Mutational analysis of a nanobody designed against a RelE/StbE toxin

The target was the RelE/StbE replicon stabilization toxin: MIWIIVTKDEFERQFRDLTRKDKPLAERLAKAILKLEDNPYLGKPLSYDLSGLWSLRVGKYRIIYEINENEKKVILRAVSHRKKSY

The starting nanobody, numbered sequentially along its chain, was: QLQLVESGGGLVQPGGSLRLSCEASGFLVRNRFMGWYRQAPGKQRELVAYILSKSIIFYADSVKGRFTISRDNAKNTVYLQMNSLRPEDTAIYYCAKLTAHPFGGGYNYWGKGTPVTVSS

Co-folded model of the target and the binder:
């Protein structure tokens, strides 16, 4: 089953900033997004509550996202270095 | 039924321009990884460009600065604007919907291709 990837403006900006001069990172992140398109449950829940965000690790970075099962959407909210809060 | 139909190829002189179109049916191009590949005679099919969003766009080094990938969601169409064409750009150009599969047995969904010839 293929999920619909939706990107928020913050994610778009962070992706651009991280990858502007780093083509290998851009490729690694794009491959990770393709994996989420196929299975968004590959990541880990970030919080204990049901409104929870999810995280997928990509090297020293992570992608923060939401899963909307009703609409079959994976909502990409942020991408950052793993040591930053989200 | 999932279908990709390329058009816009042809014969063009070096330095010229072409715009390739890929109309999709059976799925929406919005929020999907869409791309262009090319294959010259006797060579393997190679990635030219792909797009997911305004920030997630890639180009092969050989075409960067000369080619632009874009899409029109209302027309369900992906474009490849090719400028400053060179003889080495001669190939059959294929539109694809990219997929990821764990074994590498995943398939891009392919169009039938549109030929581009760049020669004097």
């Amino acid at each position: 089953m293929i999920w619909i990837i939706v990107t928020k403006d913050e994610f778009e900006r962070q992706f651009r900033d991280l990858t502007r001069k780093d083509k290998p990172l851009a490729e690694r992140l794009a491959k990770a997004i393709l994996k989420l398109e196929d299975n968004p449950y590959l990541g880990k829940p970030l919080s204990y509550d049901l409104s929870g965000l999810w995280s997928l690790r990509v090297g020293k970075y992570r992608i923060i996202y939401e899963i909307n099962e009703n609409e079959k959407k994976v909502i990409l909210r942020a991408v950052s270095h793993r040591k930053k809060s989200y | 039924q999932l279908q990709l139909v390329e058009s816009g190829g042809g014969l063009v002189q070096p330095g010229g321009s072409l715009r390739l179109s890929c109309e999709a049916s059976g799925f929406l191009v919005r929020n999907r990884f869409m791309g262009w590949y090319r294959q010259a005679p006797g060579k393997q099919r190679e990635l030219v460009a792909y797009i997911l969003s305004k920030s997630i766009i890639f180009y092969a080094d050989s075409v960067k600065g000369r080619f632009t990938i874009s899409r029109d969601n209302a027309k369900n169409t992906v474009y490849l604007q090719m400028n400053s064409l060179r003889p080495e750009d001669t190939a059959i150009y294929y539109c694809a919907k990219l997929t990821a599969h764990p074994f590498g047995g995943g398939y891009n969904y392919w169009g039938k291709g549109t030929p581009v010839t760049v020669s004097s």

All structures and binding outcomes described here were predicted by computer, and none was measured.

The first round changed binder Ser53 to Thr and Leu98 to Pro. Ser53 had hydrogen bonded to target Glu12, while Leu98 only grazed target Leu34 and Glu37. The pair was predicted to be tolerated without benefit, so the starting design remained the parent sequence. Thr53 kept the bond, consistent with its retained hydroxyl, and Pro98 stayed peripheral.

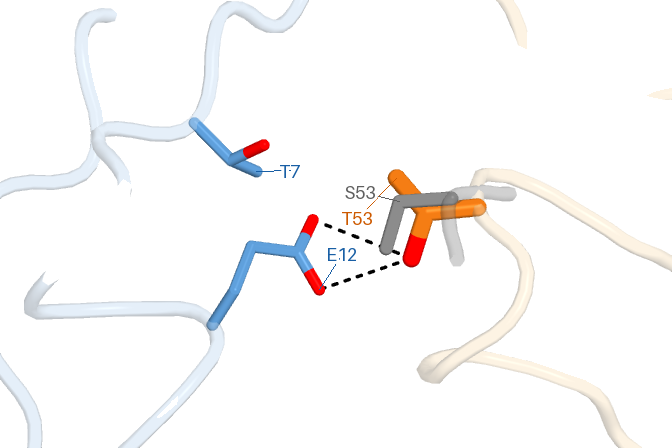
Ser53 to Thr beside target Thr7 and Glu12, with the old side chain gray, the new one orange and target residues blue. These views use one predicted model apiece and draw its polar contacts as dashes; only those that persist from model to model count as bonds in the text.

Round two combined Arg32 to Ile with Leu52 to Trp. Arg32 had formed a salt bridge with target Glu37 and a hydrogen bond to the target's Trp3 backbone; Leu52 brushed target Ile5 and Ile33. This was predicted to be severely damaging, and no reliable complex emerged. Either the lost charge or the bulky indole could have been responsible.

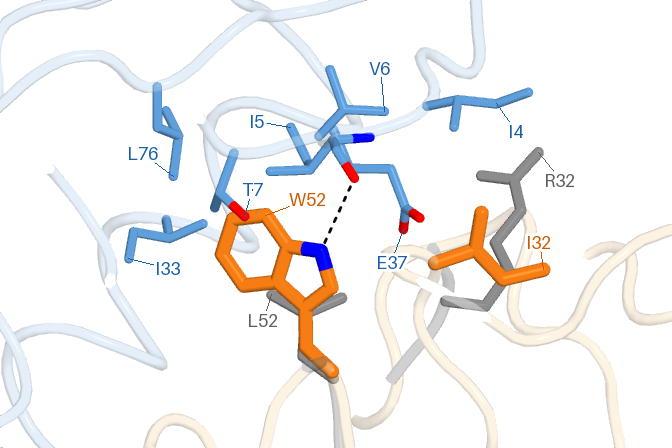
Arg32 to Ile and Leu52 to Trp, near target Ile5, Ile33 and Glu37.

In round three, Asn31 to Arg was paired with Tyr59 to Gln. Asn31 had rested against target Ile4 and Ile5, and Tyr59 scarcely reached target Lys23. The mutations were predicted to be highly damaging, leaving the binder's placement uncertain. A long, charged arginine may have suited those isoleucines poorly, although it was not tested alone.

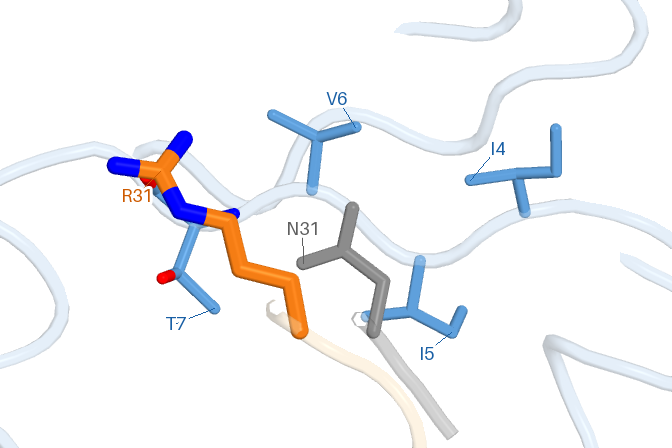
Asn31 to Arg alongside target Ile4, Ile5, Val6 and Thr7.

Round four changed Arg32 to Pro, at the salt bridge to target Glu37, and Phe33 to Tyr, where the ring lay on Ala30, Ile33 and Leu34 of a target helix. A strongly damaging effect was predicted, with no credible binding mode. Proline may have distorted CDR1 while removing its charge, or the added hydroxyl may have been unwelcome on a nonpolar surface.

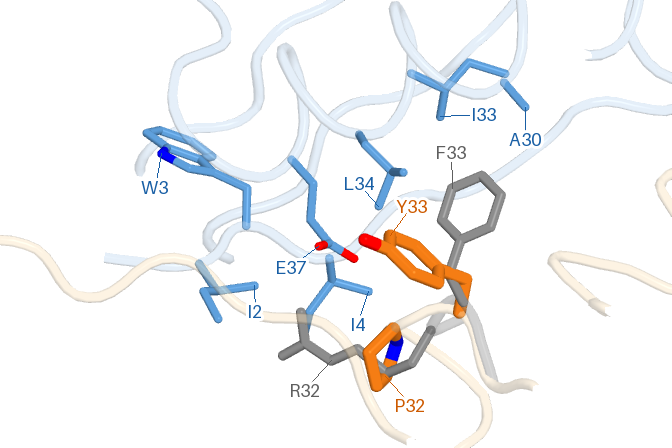
Arg32 to Pro and Phe33 to Tyr, laid onto the parent's pose near target Trp3, Ile33, Leu34 and Glu37.

Round five introduced Phe33 to His at that same helix, together with Ile56 to Met at a contact with target Phe15. These too were predicted to be very damaging, and the binder could not be placed reliably. A more polar ring and a more flexible chain might each have loosened hydrophobic packing.

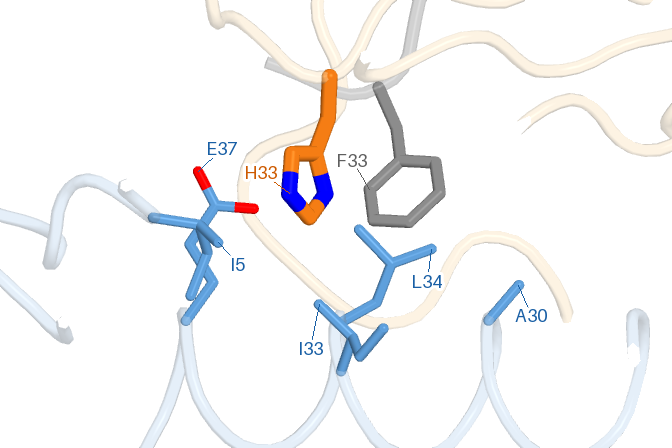
Phe33 to His facing target Ala30, Ile33, Leu34 and Glu37.

Round six paired Ser53 to Leu with Thr99 to Arg, replacing a hydrogen bond partner of target Glu12 and a marginal neighbor of target Leu34. The predicted effect was severely damaging. No dependable structure resulted, but leucine's inability to hydrogen bond through its side chain offered one possible cause.

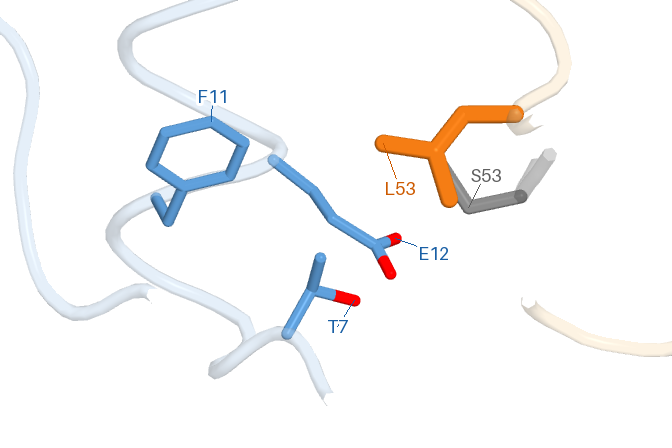
Ser53 to Leu near target Thr7, Phe11 and Glu12.

Round seven, still on the starting sequence, made Leu98 to Pro alone, at the fringe of target Leu34 and Glu37. It was predicted to be tolerated but neutral, and was not retained. Binder Asn31 gained a backbone hydrogen bond with target Ile5 as binder Arg32 lost its bond to target Trp3, perhaps an even exchange.

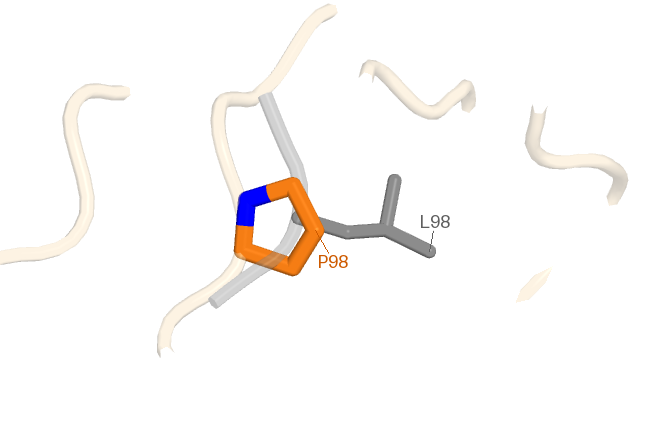
Leu98 to Pro, with no target residue close enough to be drawn.

Round eight joined Leu98 to Pro with Phe58 to Tyr, at a ring that had leaned on target Glu27. The combination was predicted to be advantageous and became the parent sequence. Tyr58 kept that contact, Pro98 settled against target Leu34, and the backbones of binder Asn31 and Phe33 bonded to target Ile5 and Glu37, respectively. Since proline alone had been neutral, tyrosine probably made the difference, perhaps because its hydroxyl suited the charged surroundings.

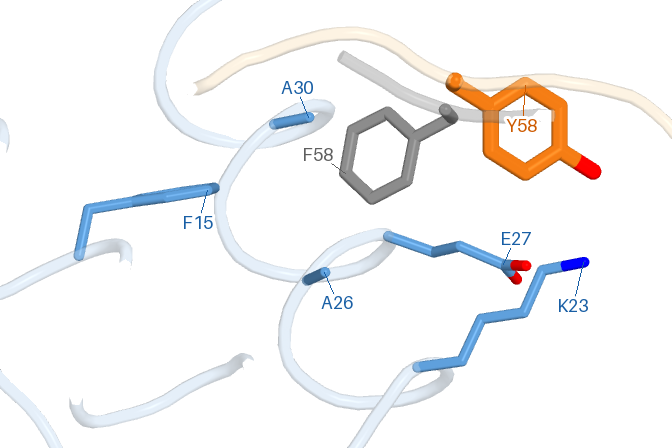
Phe58 to Tyr among target Phe15, Lys23, Glu27 and Ala30.

Round nine changed Ser53 to Thr and Lys54 to Pro. The serine had hydrogen bonded to target Glu12, which the lysine hardly touched. Predicted to be advantageous, both mutations entered the parent sequence. Thr53 now packed against target Glu12 as well as bonding to it, and binder Ile56 reached target Ala30 and Ile33. Pro54 made no lasting contact, but the pair may have held CDR2 in a better-fitting shape.

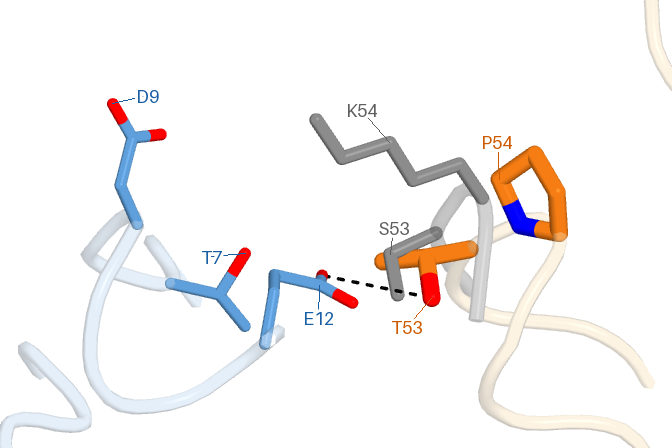
Ser53 to Thr and Lys54 to Pro near target Thr7, Asp9 and Glu12.

Round ten made Leu52 to Lys and Ser55 to Thr. Leu52 had lain against target Ile5, while Ser55 bonded to target Glu12 and touched target Phe15. The result was predicted to be highly damaging. The binder adopted a different pose, with Lys52 on target Ile4 and Thr55 disengaged, possibly because a charge or an extra methyl could not be accommodated in the original one.

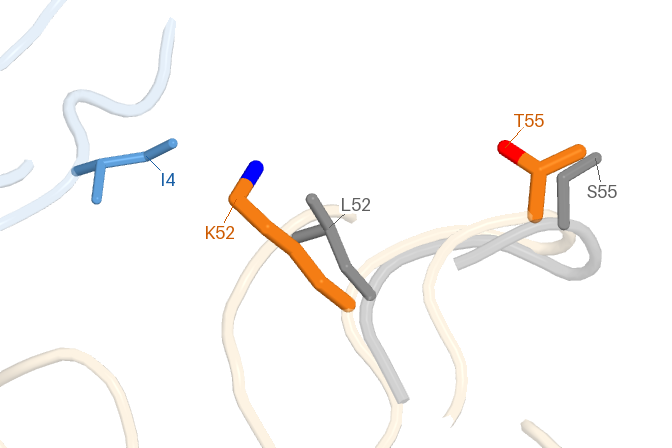
Leu52 to Lys and Ser55 to Thr with target Ile4, the old binder laid onto the new pose.

Round eleven changed only Phe33 to Ile. In the parent sequence, this ring covered target Ile33, Leu34 and Glu37. The mutation was predicted to be severely damaging, and no convincing complex formed. Hydrophobicity alone was apparently insufficient without the broad, flat ring.

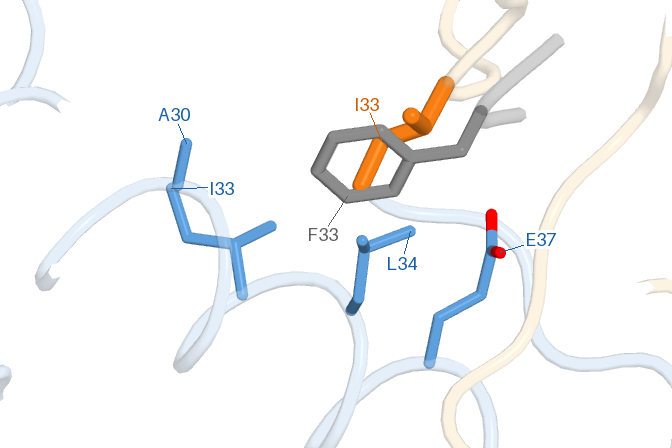
Phe33 to Ile opposite target Ala30, Ile33, Leu34 and Glu37.

Round twelve altered the same helix contact with Phe33 to Gln, and the predicted effect was again very damaging. The binder shifted, and Gln33 hydrogen bonded to the target backbone at Trp3 and Ile5, while binder Asn31 and Thr53 lost their bonds to target Ile5 and Glu12. The amide's new partners seemingly could not make up for the displaced contacts.

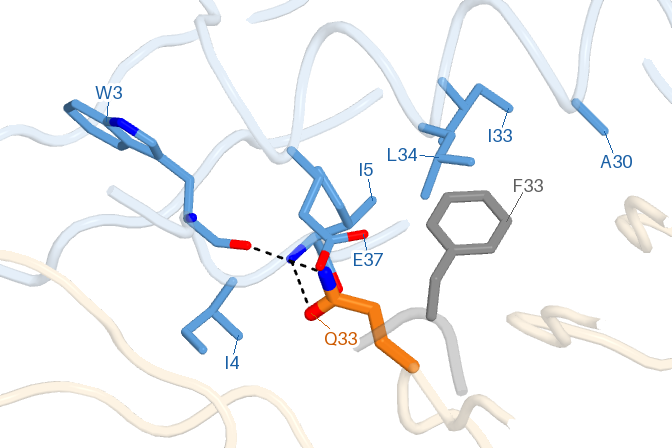
Phe33 to Gln with target Trp3, Ile4, Ile5, Ile33 and Leu34.

Round thirteen made Val29 to Ile, at a CDR1 position with no persistent target contact. This was predicted to be advantageous and was carried forward. Ile29 likewise stayed off the target; elsewhere, binder Tyr50 met target Ala30, and binder Ser55 lost its bond to target Glu12. These contacts did not clearly explain the gain, which may have arisen from packing within the nanobody.

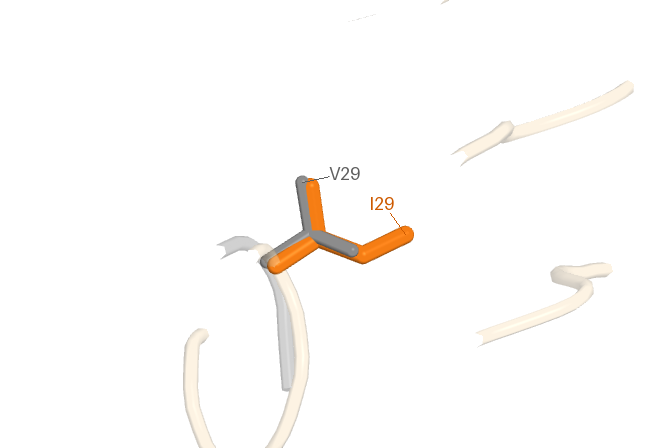
Val29 to Ile, with no target residue near enough to appear.

Round fourteen combined Asn31 to Trp, beside target Ile4 and Ile5, with Lys97 to His, at a salt bridge to target Glu37. Together they were predicted to be strongly damaging. Yet Trp31 kept the backbone bond to target Ile5 and also reached Val6, while His97 hydrogen bonded to target Glu37. Losing the salt bridge, or accommodating the indole, may have cost more than the added packing returned.

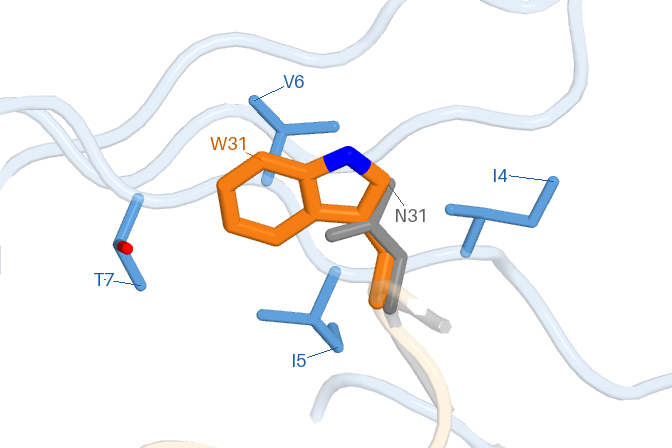
Asn31 to Trp along target Ile4, Ile5, Val6 and Thr7.

In round fifteen, Phe33 to Leu and Pro98 to Ile replaced residues that both rested on target Leu34. A severely damaging outcome was predicted, without a trustworthy pose. Loss of the ring was a plausible cause, although the mutation at position 98 may have contributed.

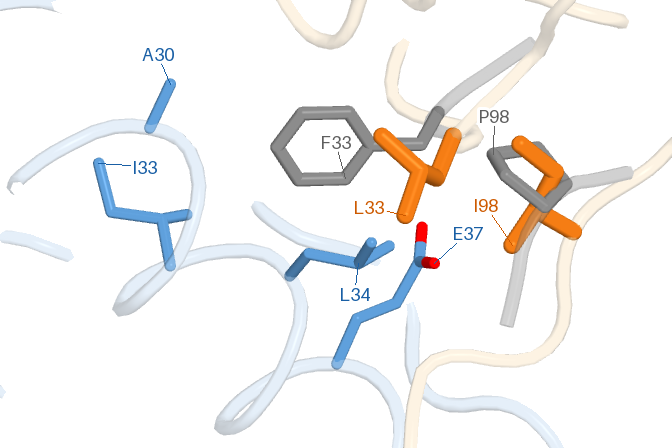
Phe33 to Leu and Pro98 to Ile, laid onto the parent's pose beside target Ala30, Ile33, Leu34 and Glu37.

Round sixteen reverted Ile29 to Val, away from the target, and Thr53 to Ser, against target Glu12. The reversions were predicted to be highly damaging. Ser53 kept the hydrogen bond but not the packing, and binder Tyr50, Ser55 and Ile56 lost contact with target Leu34, Phe15 and Ile33, respectively. The extra methyl groups may therefore have helped seat CDR2 as a whole.

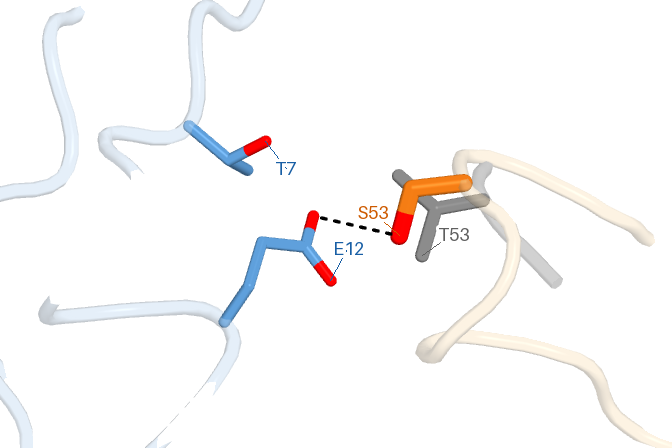
Thr53 to Ser beside target Thr7 and Glu12.

Round seventeen made Phe33 to Val and Tyr50 to Leu. Both rings had touched target Leu34, with Tyr50 also covering target Ala30. The predicted effect was very damaging, and no binding mode could be assigned with confidence. The smaller side chains probably covered the helix inadequately.

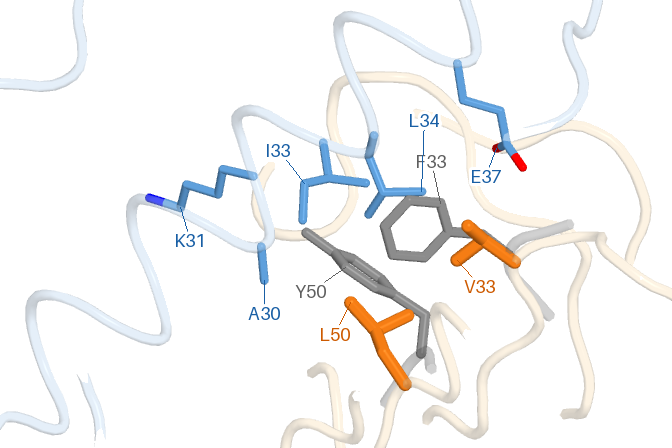
Phe33 to Val and Tyr50 to Leu near target Ala30, Lys31, Ile33 and Leu34.

Round eighteen paired Phe33 to Ile, on the target helix, with Thr53 to Ser, at target Glu12. This was predicted to be severely damaging and left the complex unresolved. The isoleucine had done as much alone, so it was probably sufficient here.

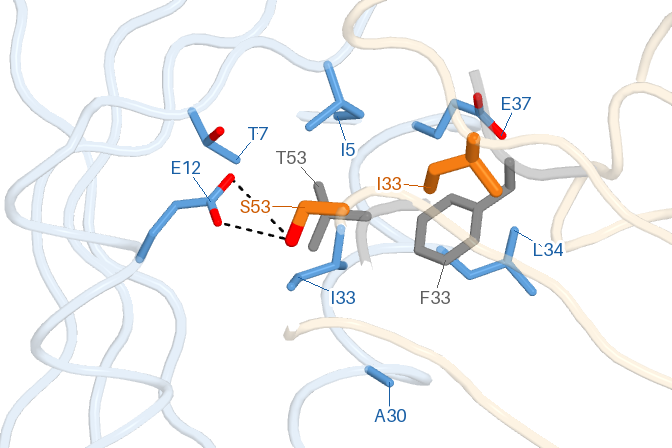
Phe33 to Ile and Thr53 to Ser with target Glu12, Ile33, Leu34 and Glu37.

The best design was that of round thirteen, carrying Val29 to Ile, Ser53 to Thr, Lys54 to Pro, Phe58 to Tyr and Leu98 to Pro. Its interface was modelled confidently, and its predicted binding was far better than at the start. Its sequence was: QLQLVESGGGLVQPGGSLRLSCEASGFLIRNRFMGWYRQAPGKQRELVAYILTPSIIYYADSVKGRFTISRDNAKNTVYLQMNSLRPEDTAIYYCAKPTAHPFGGGYNYWGKGTPVTVSS

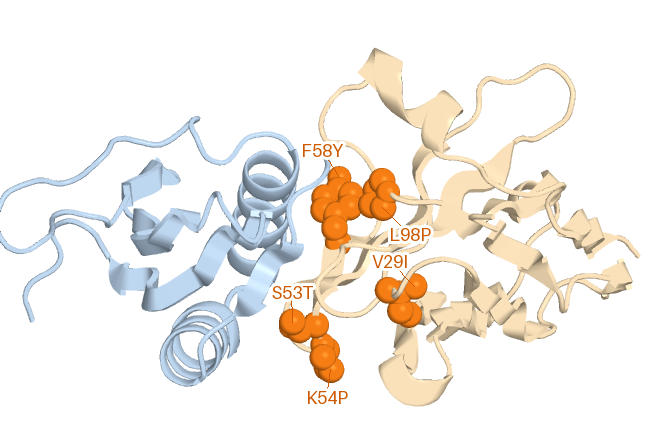
The final complex, with the target pale blue, the binder pale orange and side chains that differ from the start as orange spheres.

Overall, the predictions favored a binder that covered the target's helical patch of Ala30, Ile33 and Leu34 with Phe33, supported by Tyr50, Ile56, Pro98 and Ala100. Around this hydrophobic core, they favored a compact Asn31 paired with the backbone of target Ile5, a small hydroxyl-bearing Thr53 at target Glu12, Tyr58 against target Glu27, and positively charged Lys64 and Lys97 opposite target Glu27 and Glu37. Binder Ile29, and possibly Pro54, appeared to help indirectly. The clearest thing to avoid was replacing binder Phe33, since every variant lacking it was predicted to be far worse. Bulky or charged replacements at binder positions 31 and 52, leucine at 53, and loss of positive charge at 32 or 97 also appeared unfavorable, though only on the evidence of paired mutations.